# An antibody Fv against a bacterial carrier domain, swap by swap

Our starting design is an antibody Fv modelled against a bacterial carrier domain-containing protein.

Target: MSNEDKIRGFILENYLFTDDQSELNNDDSFLDQGILDSTGILEIIFFIEDEFGIKIKDDEMIPDNLDSVNRIVAFIERKKQE

Starting design: VH: QVQLVQSGAEVKKPGSSVKVSCKASGGDFTINVISWVRQAPGQGLEWMGWILSNFGLTNYAQKFQGRVIITADESSNTAYMELNSLKSEDTAVYYCAKLINYDIDDGSDEPMRALDIWGQGTMVTVSS VL: DIVLTQTPLSLPVSLGDQASISCRSSQSLLFSDSYTYSHWYLQKPGQSPKLLIYKVSNRASGVPDRFSGSGSGTDFTLKISRVEAEDLGVYFCSQLYLGVQTTFGAGTKLELK

Predicted complex (target, then binder):
């Protein structure tokens, strides 16, 4: 499974409660769309660390890195090249 | 070393409000993911809520919903907890504590996810 | 919410005794990454709580090896193999599960007989 597929699957299953792929747009802000709250953001952070084996530093926990599927995928790709 | 330094003790009348500050200093740790925990005299620890400041999001324990406001000022690396409509049972020591996701000092790749850095506590006394 | 039940609430000991404190969770604390984020804190008189044991069995920095943690799922135990005067205080279990809400047990006061 691609990095995108893993991230989409987690959000669709745990926050949207659907397997309908059309319910989630990769560029949509999680916060603006009301998909995630404060608890959800931390749960996604923990999922990313576990699934992709990366460490997310305190100063990396920002919307630019984490507030959409595409932002998360790009962030994971950057962290893997470190 | 990261330290959390809290504002000084306060004496308040019932019905008033208190705002306690918690400044992170030393190291590069930020005020992101700061919890507030209180302890009434002779009692246990009671989680009040936390802030994820980089997202502007808070989470409050149900008991304090509507009375507590947790904020942060990233430019001063300071978190705040405001408790409104104070009652005598709000007399307690109020702690801020930082969630540490990884223990940097031991070089471990394993997550920690514990409140490892605590402020010194702020005594708030509510008396008539 | 997850409820943590500690027993006993008071544990009188003599110095040199072994001590054992239990914490039971109202639901499993096993997280999807196969770790269990169950923690123990010690609060000495007049001090802030300090992290003692994290993730069931890992000693925090500077914690002597007479402290050990064990357990899984819903049942967790803190043991002190030989109590010293500096170990007196209140022990709290806590958890972080599926997010940000930390809860604490009611505490166990370790005190001299």
């Amino acid at each position: 499974m691609s990095n995108e597929d893993k991230i989409r699957g987690f959000i669709l299953e745990n926050y949207l409660f659907t397997d309908d792929q059309s319910e989630l747009n990769n560029d949509d802000s999680f916060l603006d769309q009301g998909i995630l709250d404060s608890t959800g953001i931390l749960e996604i952070i923990f999922f990313i660390e576990d699934e992709f084996g990366i460490k997310i530093k305190d100063d990396e926990m920002i919307p630019d890195n984490l507030d959409s599927v595409n932002r998360i995928v790009a962030f994971i790709e950057r962290k893997k090249q470190e | 070393q990261v330290q959390l330094v809290q504002s000084g003790a306060e004496v308040k009348k019932p019905g008033s409000s208190v705002k306690v500050s918690c400044k992170a200093s030393g190291g590069d740790f930020t005020i992101n993911v700061i919890s507030w925990v209180r302890q009434a005299p002779g009692q246990g620890l009671e989680w009040m809520g936390w802030i994820l400041s980089n997202f502007g999001l808070t989470n409050y324990a149900q008991k304090f919903q509507g009375r507590v406001i947790i904020t942060a000022d990233e430019s001063s690396n300071t978190a705040y907890m405001e408790l409104n409509s104070l009652k005598s049972e709000d007399t307690a020591v109020y702690y801020c504590a930082k969630l540490i996701n990884y223990d940097i000092d031991d070089g471990s790749d394993e997550p920690m996810r514990a409140l490892d850095i605590w402020g010194q506590g702020t005594m708030v006394t509510v008396s008539s | 919410d997850i409820v943590l039940t500690q027993t006993p609430l008071s544990l009188p000991v003599s110095l040199g005794d072994q001590a054992s404190i239990s914490c039971r969770s109202s639901q499993s604390l096993l997280f999807s990454d196969s770790y269990t984020y169950s923690h123990w804190y010690l609060q000495k008189p007049g001090q802030s709580p300090k992290l003692l044991i994290y993730k069931v069995s890992n000693r925090a920095s500077g914690v002597p090896d007479r402290f050990s943690g064990s357990g899984s799922g819903t049942d967790f135990t803190l043991k002190i193999s030989r109590v010293e005067a500096e170990d007196l205080g209140v022990y709290f279990c806590s958890q972080l599960y599926l997010g940000v809400q930390t809860t604490f047990g009611a505490g166990t006061k370790l005190e001299l007989k």

Every structure and outcome here reflects a computer's prediction of the interface, with nothing measured at the bench. Numbering runs sequentially along each chain. Binder residues carry HC (heavy chain) or LC (light chain); unmarked residues are the target's.

HC F55 rests on a hydrophobic patch of I41, M61, I62, P63 and L66. In the third heavy loop, HC N101, HC Y102 and HC R113 converge on E49, while HC D109 pairs with K55. The light chain lies along L42, E43, F46 and D50. Each mutant is built on and compared with the template, our best design so far.

## HC F to Y at position 55, Y to T at 102, R to Y at 113; LC S to K at 32

What would you expect these swaps to do to binding?

Result: Probably weaken it. HC T102 loses tyrosine's hydrogen bond to E49, and HC Y113 offers that glutamate a hydrogen bond in place of a salt bridge. These losses may outweigh LC K32's new contact with F10 and F47.

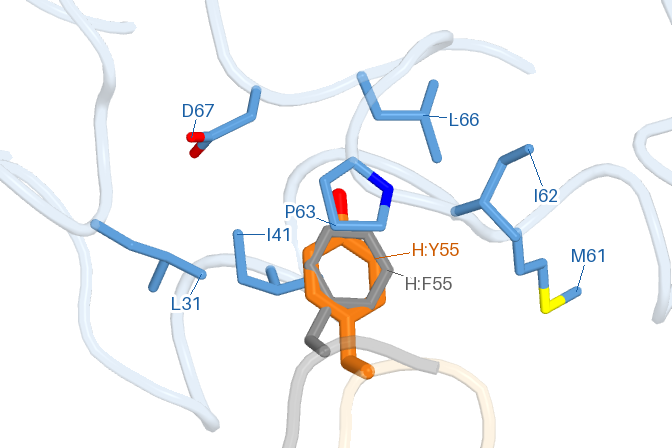
HC F to Y at position 55 beside I41, M61 and I62, with the old side chain gray, the new orange and the target blue. Each close-up shows one of several predicted models, with close polar atoms joined by dashes; some don't hold up in repeat predictions, and the text doesn't count them.

## HC N to L at position 32, N to R at 54, D to N at 109, R to Y at 113

Is this mutant likely to harm binding?

Result: Yes, the predicted harm is large. Neutral side chains at HC 109 and HC 113 remove salt bridges to K55 and E49. HC R54 lacks asparagine's hydrogen bond to the M61 backbone, and the binder shifts position.

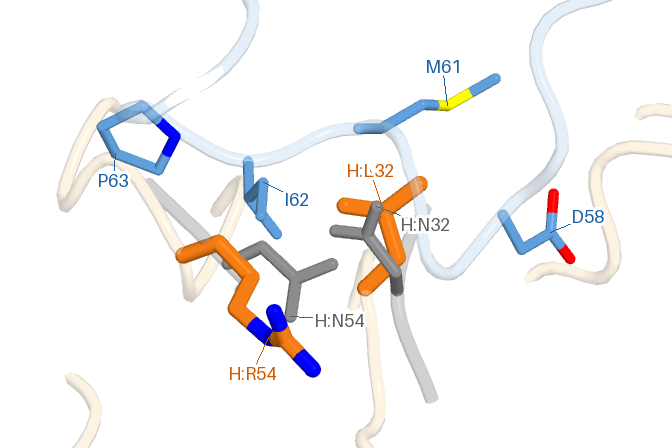
HC N to R at position 54 and N to L at 32, near D58, M61 and I62.

## HC T to D at position 30; LC F to Y at 31

Where does this pair belong: stronger binder, weaker binder or no change?

Result: No predicted change. HC 30 gives up its hydrogen bond to D58, and LC 31 its faint contact with F46. A new bond from HC N32 to the M61 backbone may compensate. We keep the template.

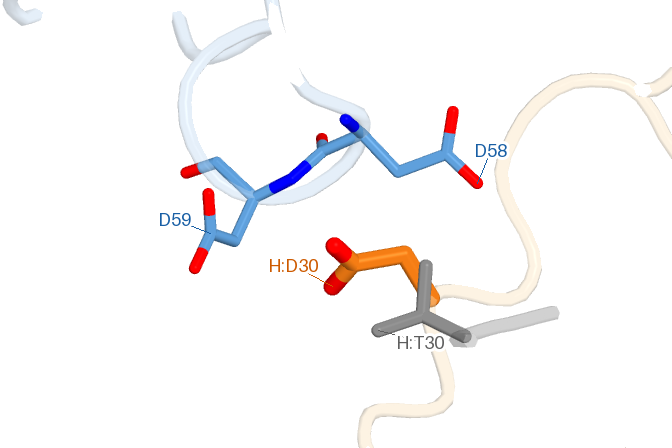
HC T to D at position 30, beside D58 and D59.

## LC V to A at position 100

What, if anything, does trimming this side chain do to binding?

Result: Nothing much is predicted. Alanine still meets L42, so valine's extra bulk seems dispensable.

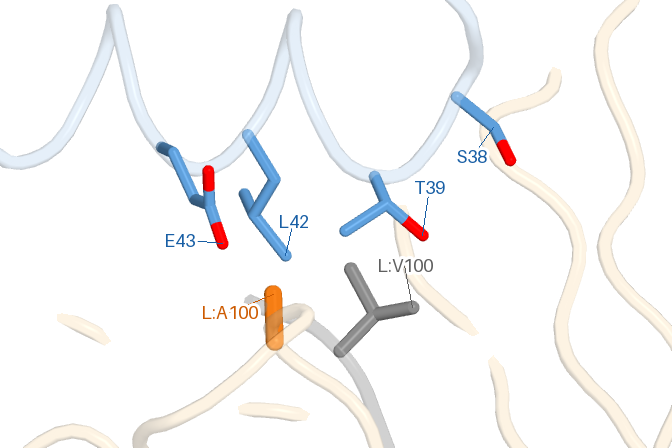
LC V to A at position 100, near L42 and E43.

## LC V to I at position 100

Is a larger side chain likely to hurt?

Result: No, it is modelled as neutral. Isoleucine leans on T39 instead of L42. The position appears tolerant of modest hydrophobic changes, and valine stays.

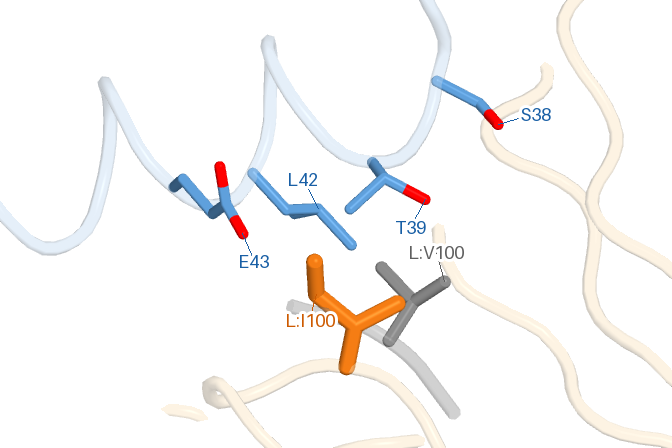
LC V to I at position 100, near T39 and L42.

## HC G to D at position 107

Does this added charge make binding stronger, weaker or no different?

Result: No different, as computed. Aspartate, like glycine, only grazes K55 and forms no salt bridge. Nearby opposite charges need not pair, and glycine stays.

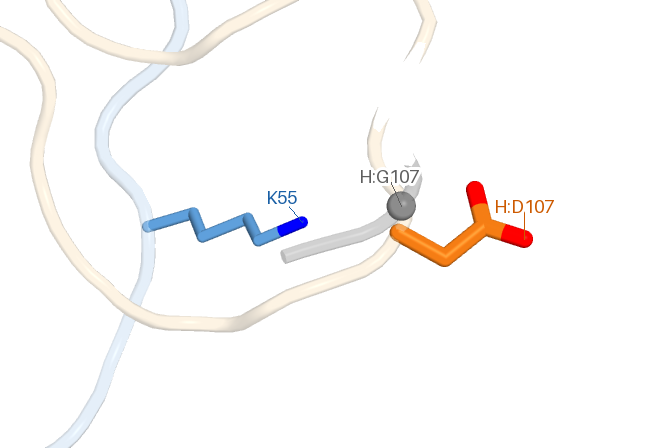
HC G to D at position 107, near K55.

## HC T to I at position 30, N to Q at 54, L to W at 57, N to E at 59

How would you expect binding to respond?

Result: It is predicted to weaken. HC W57 trades leucine's contact with S38 for L31, L36, D37 and I41, but the other swaps lose hydrogen bonds to D58, the M61 backbone and T39. Broader coverage apparently fails to repay them.

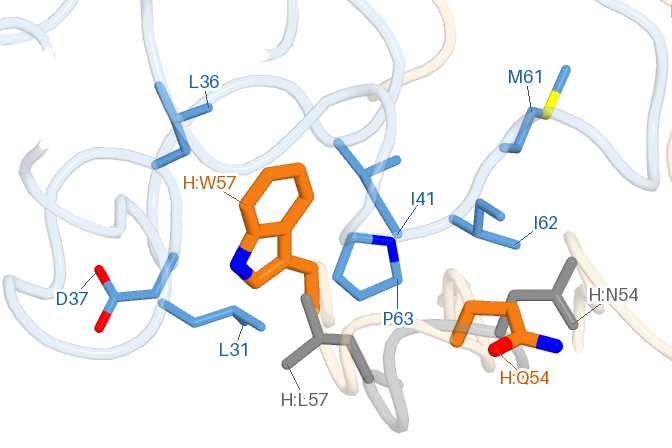
HC L to W at position 57 and N to Q at 54, near L31, I41 and I62.

## HC N to K at position 32, Y to E at 102

Are these new charges likely to be harmful?

Result: Yes, modelled binding is far weaker. HC K32 reaches D58 and D59, but HC E102 loses tyrosine's hold on E49, and HC D109 parts from K55. Glutamate may be unwelcome so close to acidic E49.

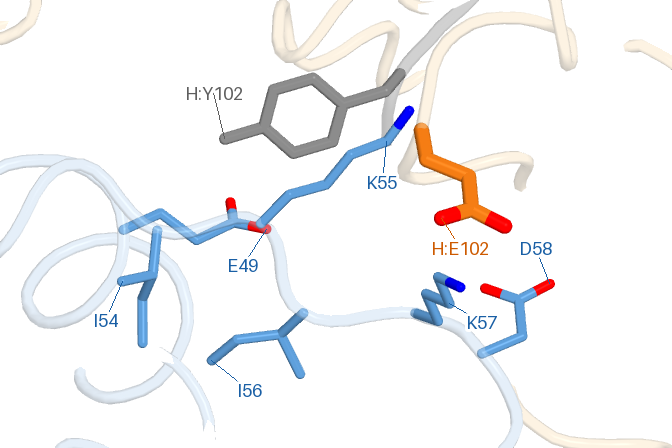
HC Y to E at position 102, near E49 and K55.

## HC V to A at position 33, F to Y at 55, D to N at 109; LC L to I at 98

Which bin suits these conservative swaps: stronger, weaker or unchanged?

Result: A weaker predicted binder. HC Y55 gains L31 but loses M61, and HC N109 reduces the K55 salt bridge to a hydrogen bond. Either could offset LC I98's wider reach across L42 and F46.

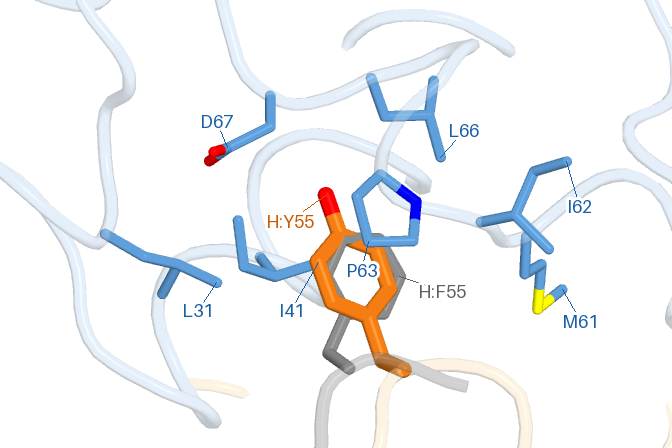
HC F to Y at position 55, among L31, I41, M61 and P63.

## HC F to N at position 55, Y to D at 102

What do you expect from replacing both rings?

Result: Much weaker predicted binding. The mutant cannot be placed reliably, so its contacts are unknown. Small polar residues presumably cannot replace phenylalanine on the hydrophobic patch and tyrosine against E49 and K55.

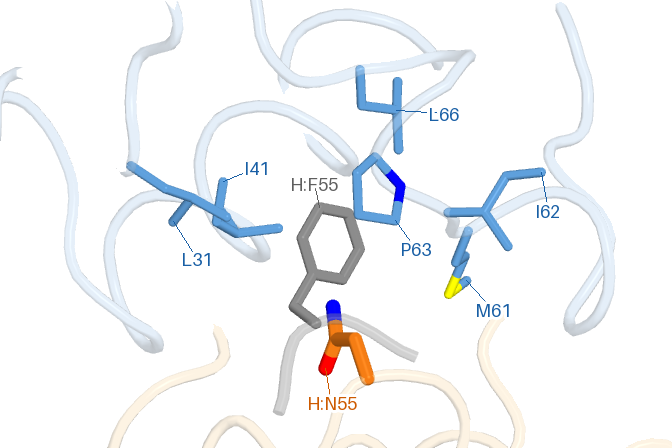
HC F to N at position 55, overlaid on the template's pose beside I41, M61 and L66.

## LC S to R at position 32

Is this swap likely to damage binding?

Result: No, a benefit is predicted, and this mutant becomes the template. Serine has no lasting partner, whereas arginine lies against F10, hydrogen-bonds to N14 and forms a salt bridge with E43. HC R113 also gains a bridge to D50. This lone swap earns the credit, plausibly through length and positive charge.

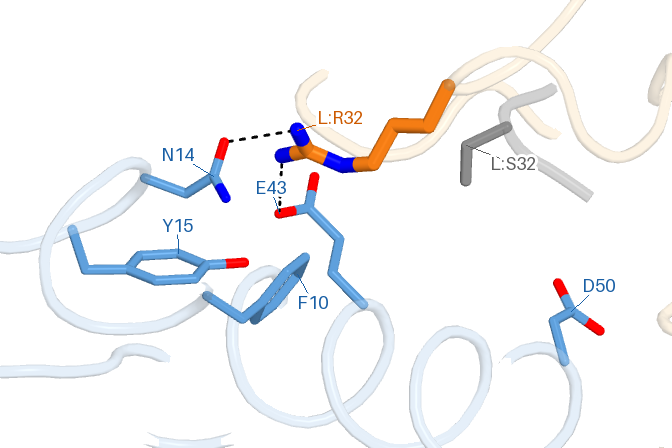
LC S to R at position 32, near F10, N14 and E43.

## HC R to G at position 113; LC Y to K at 35, L to A at 98, G to R at 99

Would you file this mutant under stronger, weaker or unchanged?

Result: Far weaker, as modelled. HC G113 forfeits salt bridges to E49 and D50 and nearly leaves F46, while LC A98 no longer reaches L42 or F46. LC K35 pairs with D50 and LC R99 meets T39, seemingly too little in return.

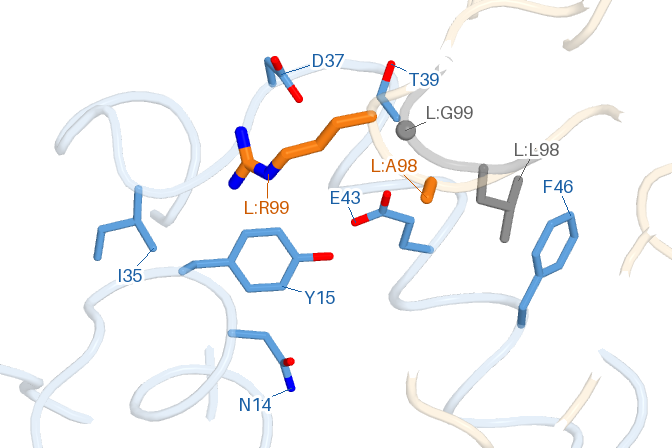
LC L to A at position 98 and G to R at 99, near T39, E43 and F46.

## HC L to V at position 52, F to L at 55, R to S at 113; LC R to W at 32

What happens to binding strength here?

Result: It is expected to fall sharply, and no dependable placement emerges. Side chains facing I41 shrink, and arginines that paired with E43, E49 and D50 disappear. We cannot tell which matters most.

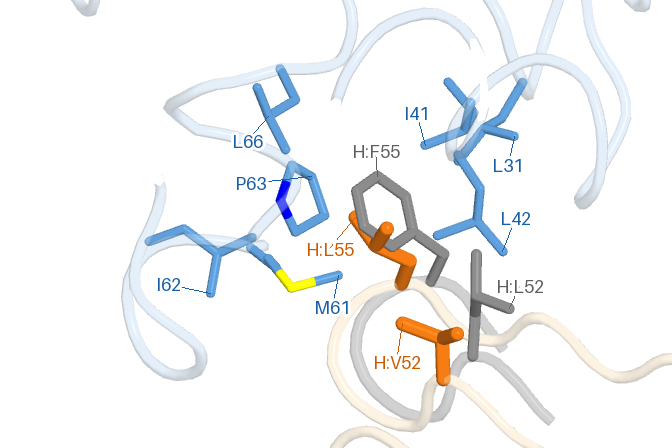
HC F to L at position 55 and L to V at 52, near I41, L42 and M61.

## HC T to N at position 30, N to G at 32; LC F to H at 31, D to N at 33

Should we expect these swaps to do harm?

Result: No, computed binding improves, and all four enter the template. HC N30 meets D59, while HC G32 just brushes D58. LC H31 hydrogen-bonds to E43, which phenylalanine merely touched, and LC N33 bonds to D50, which aspartate would tend to repel. Hydrogen-bond donors seem to suit this acidic edge, though no swap is isolated.

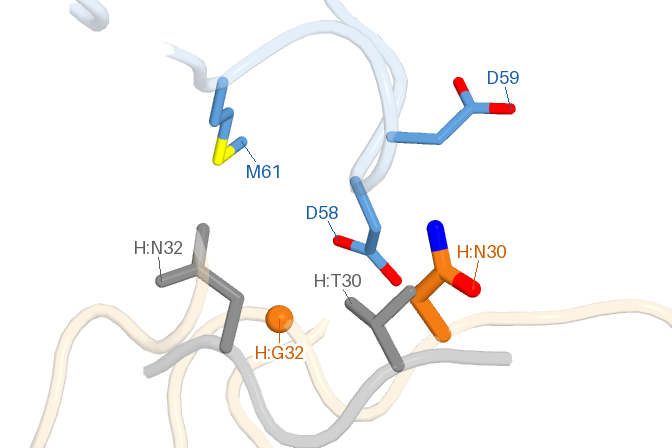
HC T to N at position 30 and N to G at 32, near D58 and D59.

## HC G to T at position 32, N to F at 54, L to F at 57, N to R at 101

Stronger, weaker or no change: which would you choose?

Result: A much weaker binder is predicted. HC R101 replaces a hydrogen bond to E49 with salt bridges to E49 and D58. However, HC F54 loses asparagine's bond to the D58 backbone, and HC T32 meets M61 as HC L52 and HC F55 leave it. Crowding is a possible cause.

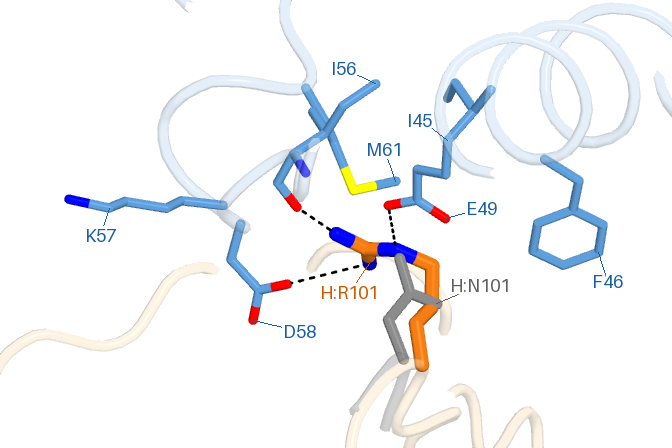
HC N to R at position 101, near E49, D58 and M61.

## HC N to G at position 54, N to R at 101

Is this pair likely to impair binding?

Result: No, it is predicted to help, and both swaps are kept. HC R101 again bridges E49 and D58, touches F46 and M61, and bonds to the I56 backbone. HC G54 only skims the target, and this time HC L52 and HC F55 retain M61. Arginine may need small neighbours, although neither swap is tested alone.

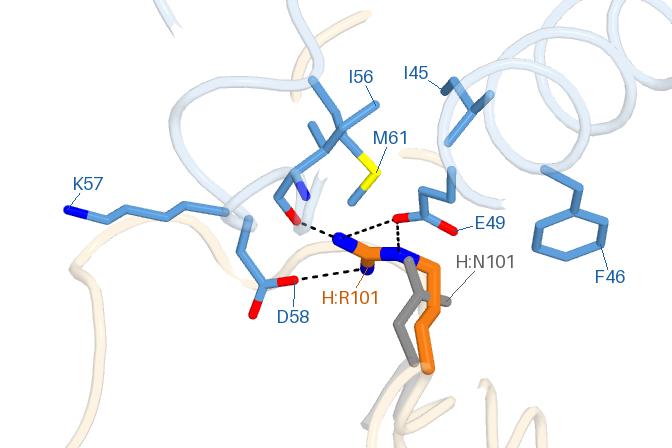
HC N to R at position 101, among F46, E49, I56 and D58.

## What the target asks of a binder

That last mutant is the best overall, with far better predicted binding than the start. It carries HC N30, HC G32, HC G54, HC R101, LC H31, LC R32 and LC N33.

Final design: VH: QVQLVQSGAEVKKPGSSVKVSCKASGGDFNIGVISWVRQAPGQGLEWMGWILSGFGLTNYAQKFQGRVIITADESSNTAYMELNSLKSEDTAVYYCAKLIRYDIDDGSDEPMRALDIWGQGTMVTVSS VL: DIVLTQTPLSLPVSLGDQASISCRSSQSLLHRNSYTYSHWYLQKPGQSPKLLIYKVSNRASGVPDRFSGSGSGTDFTLKISRVEAEDLGVYFCSQLYLGVQTTFGAGTKLELK

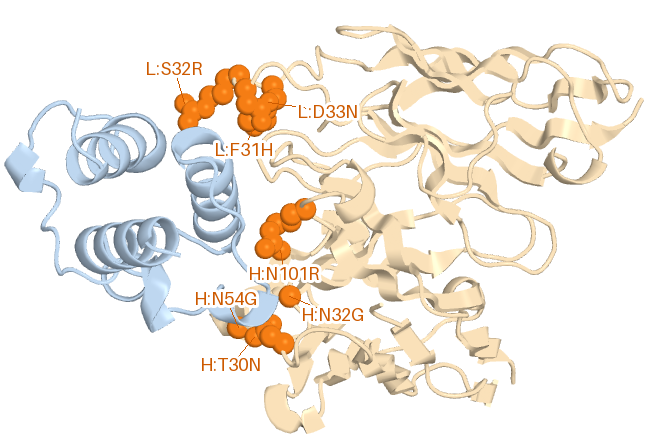
The final complex, with the target pale blue, the binder pale orange and side chains changed from the start as orange spheres.

The predictions favor a hydrophobic centre: phenylalanine at HC 55 on the patch around I41 and M61, flanked by leucines at HC 52 and HC 57. Beside it they favor complementary charges, with arginines at HC 101 and HC 113 covering F46 and engaging E49, D50 and D58, and aspartate at HC 109 facing K55. Tyrosine at HC 102 spans E49 and K55.

On the light chain they favor a neutral donor at LC 33 beside D50 and arginine at LC 32, although that arginine ends up against F47 without its earlier salt bridge.

They argue against shrinking the hydrophobic centre, putting acid at HC 102, removing the charges at HC 109 or HC 113, and piling bulk around M61. These cautions come from combined swaps, so each remains an inference.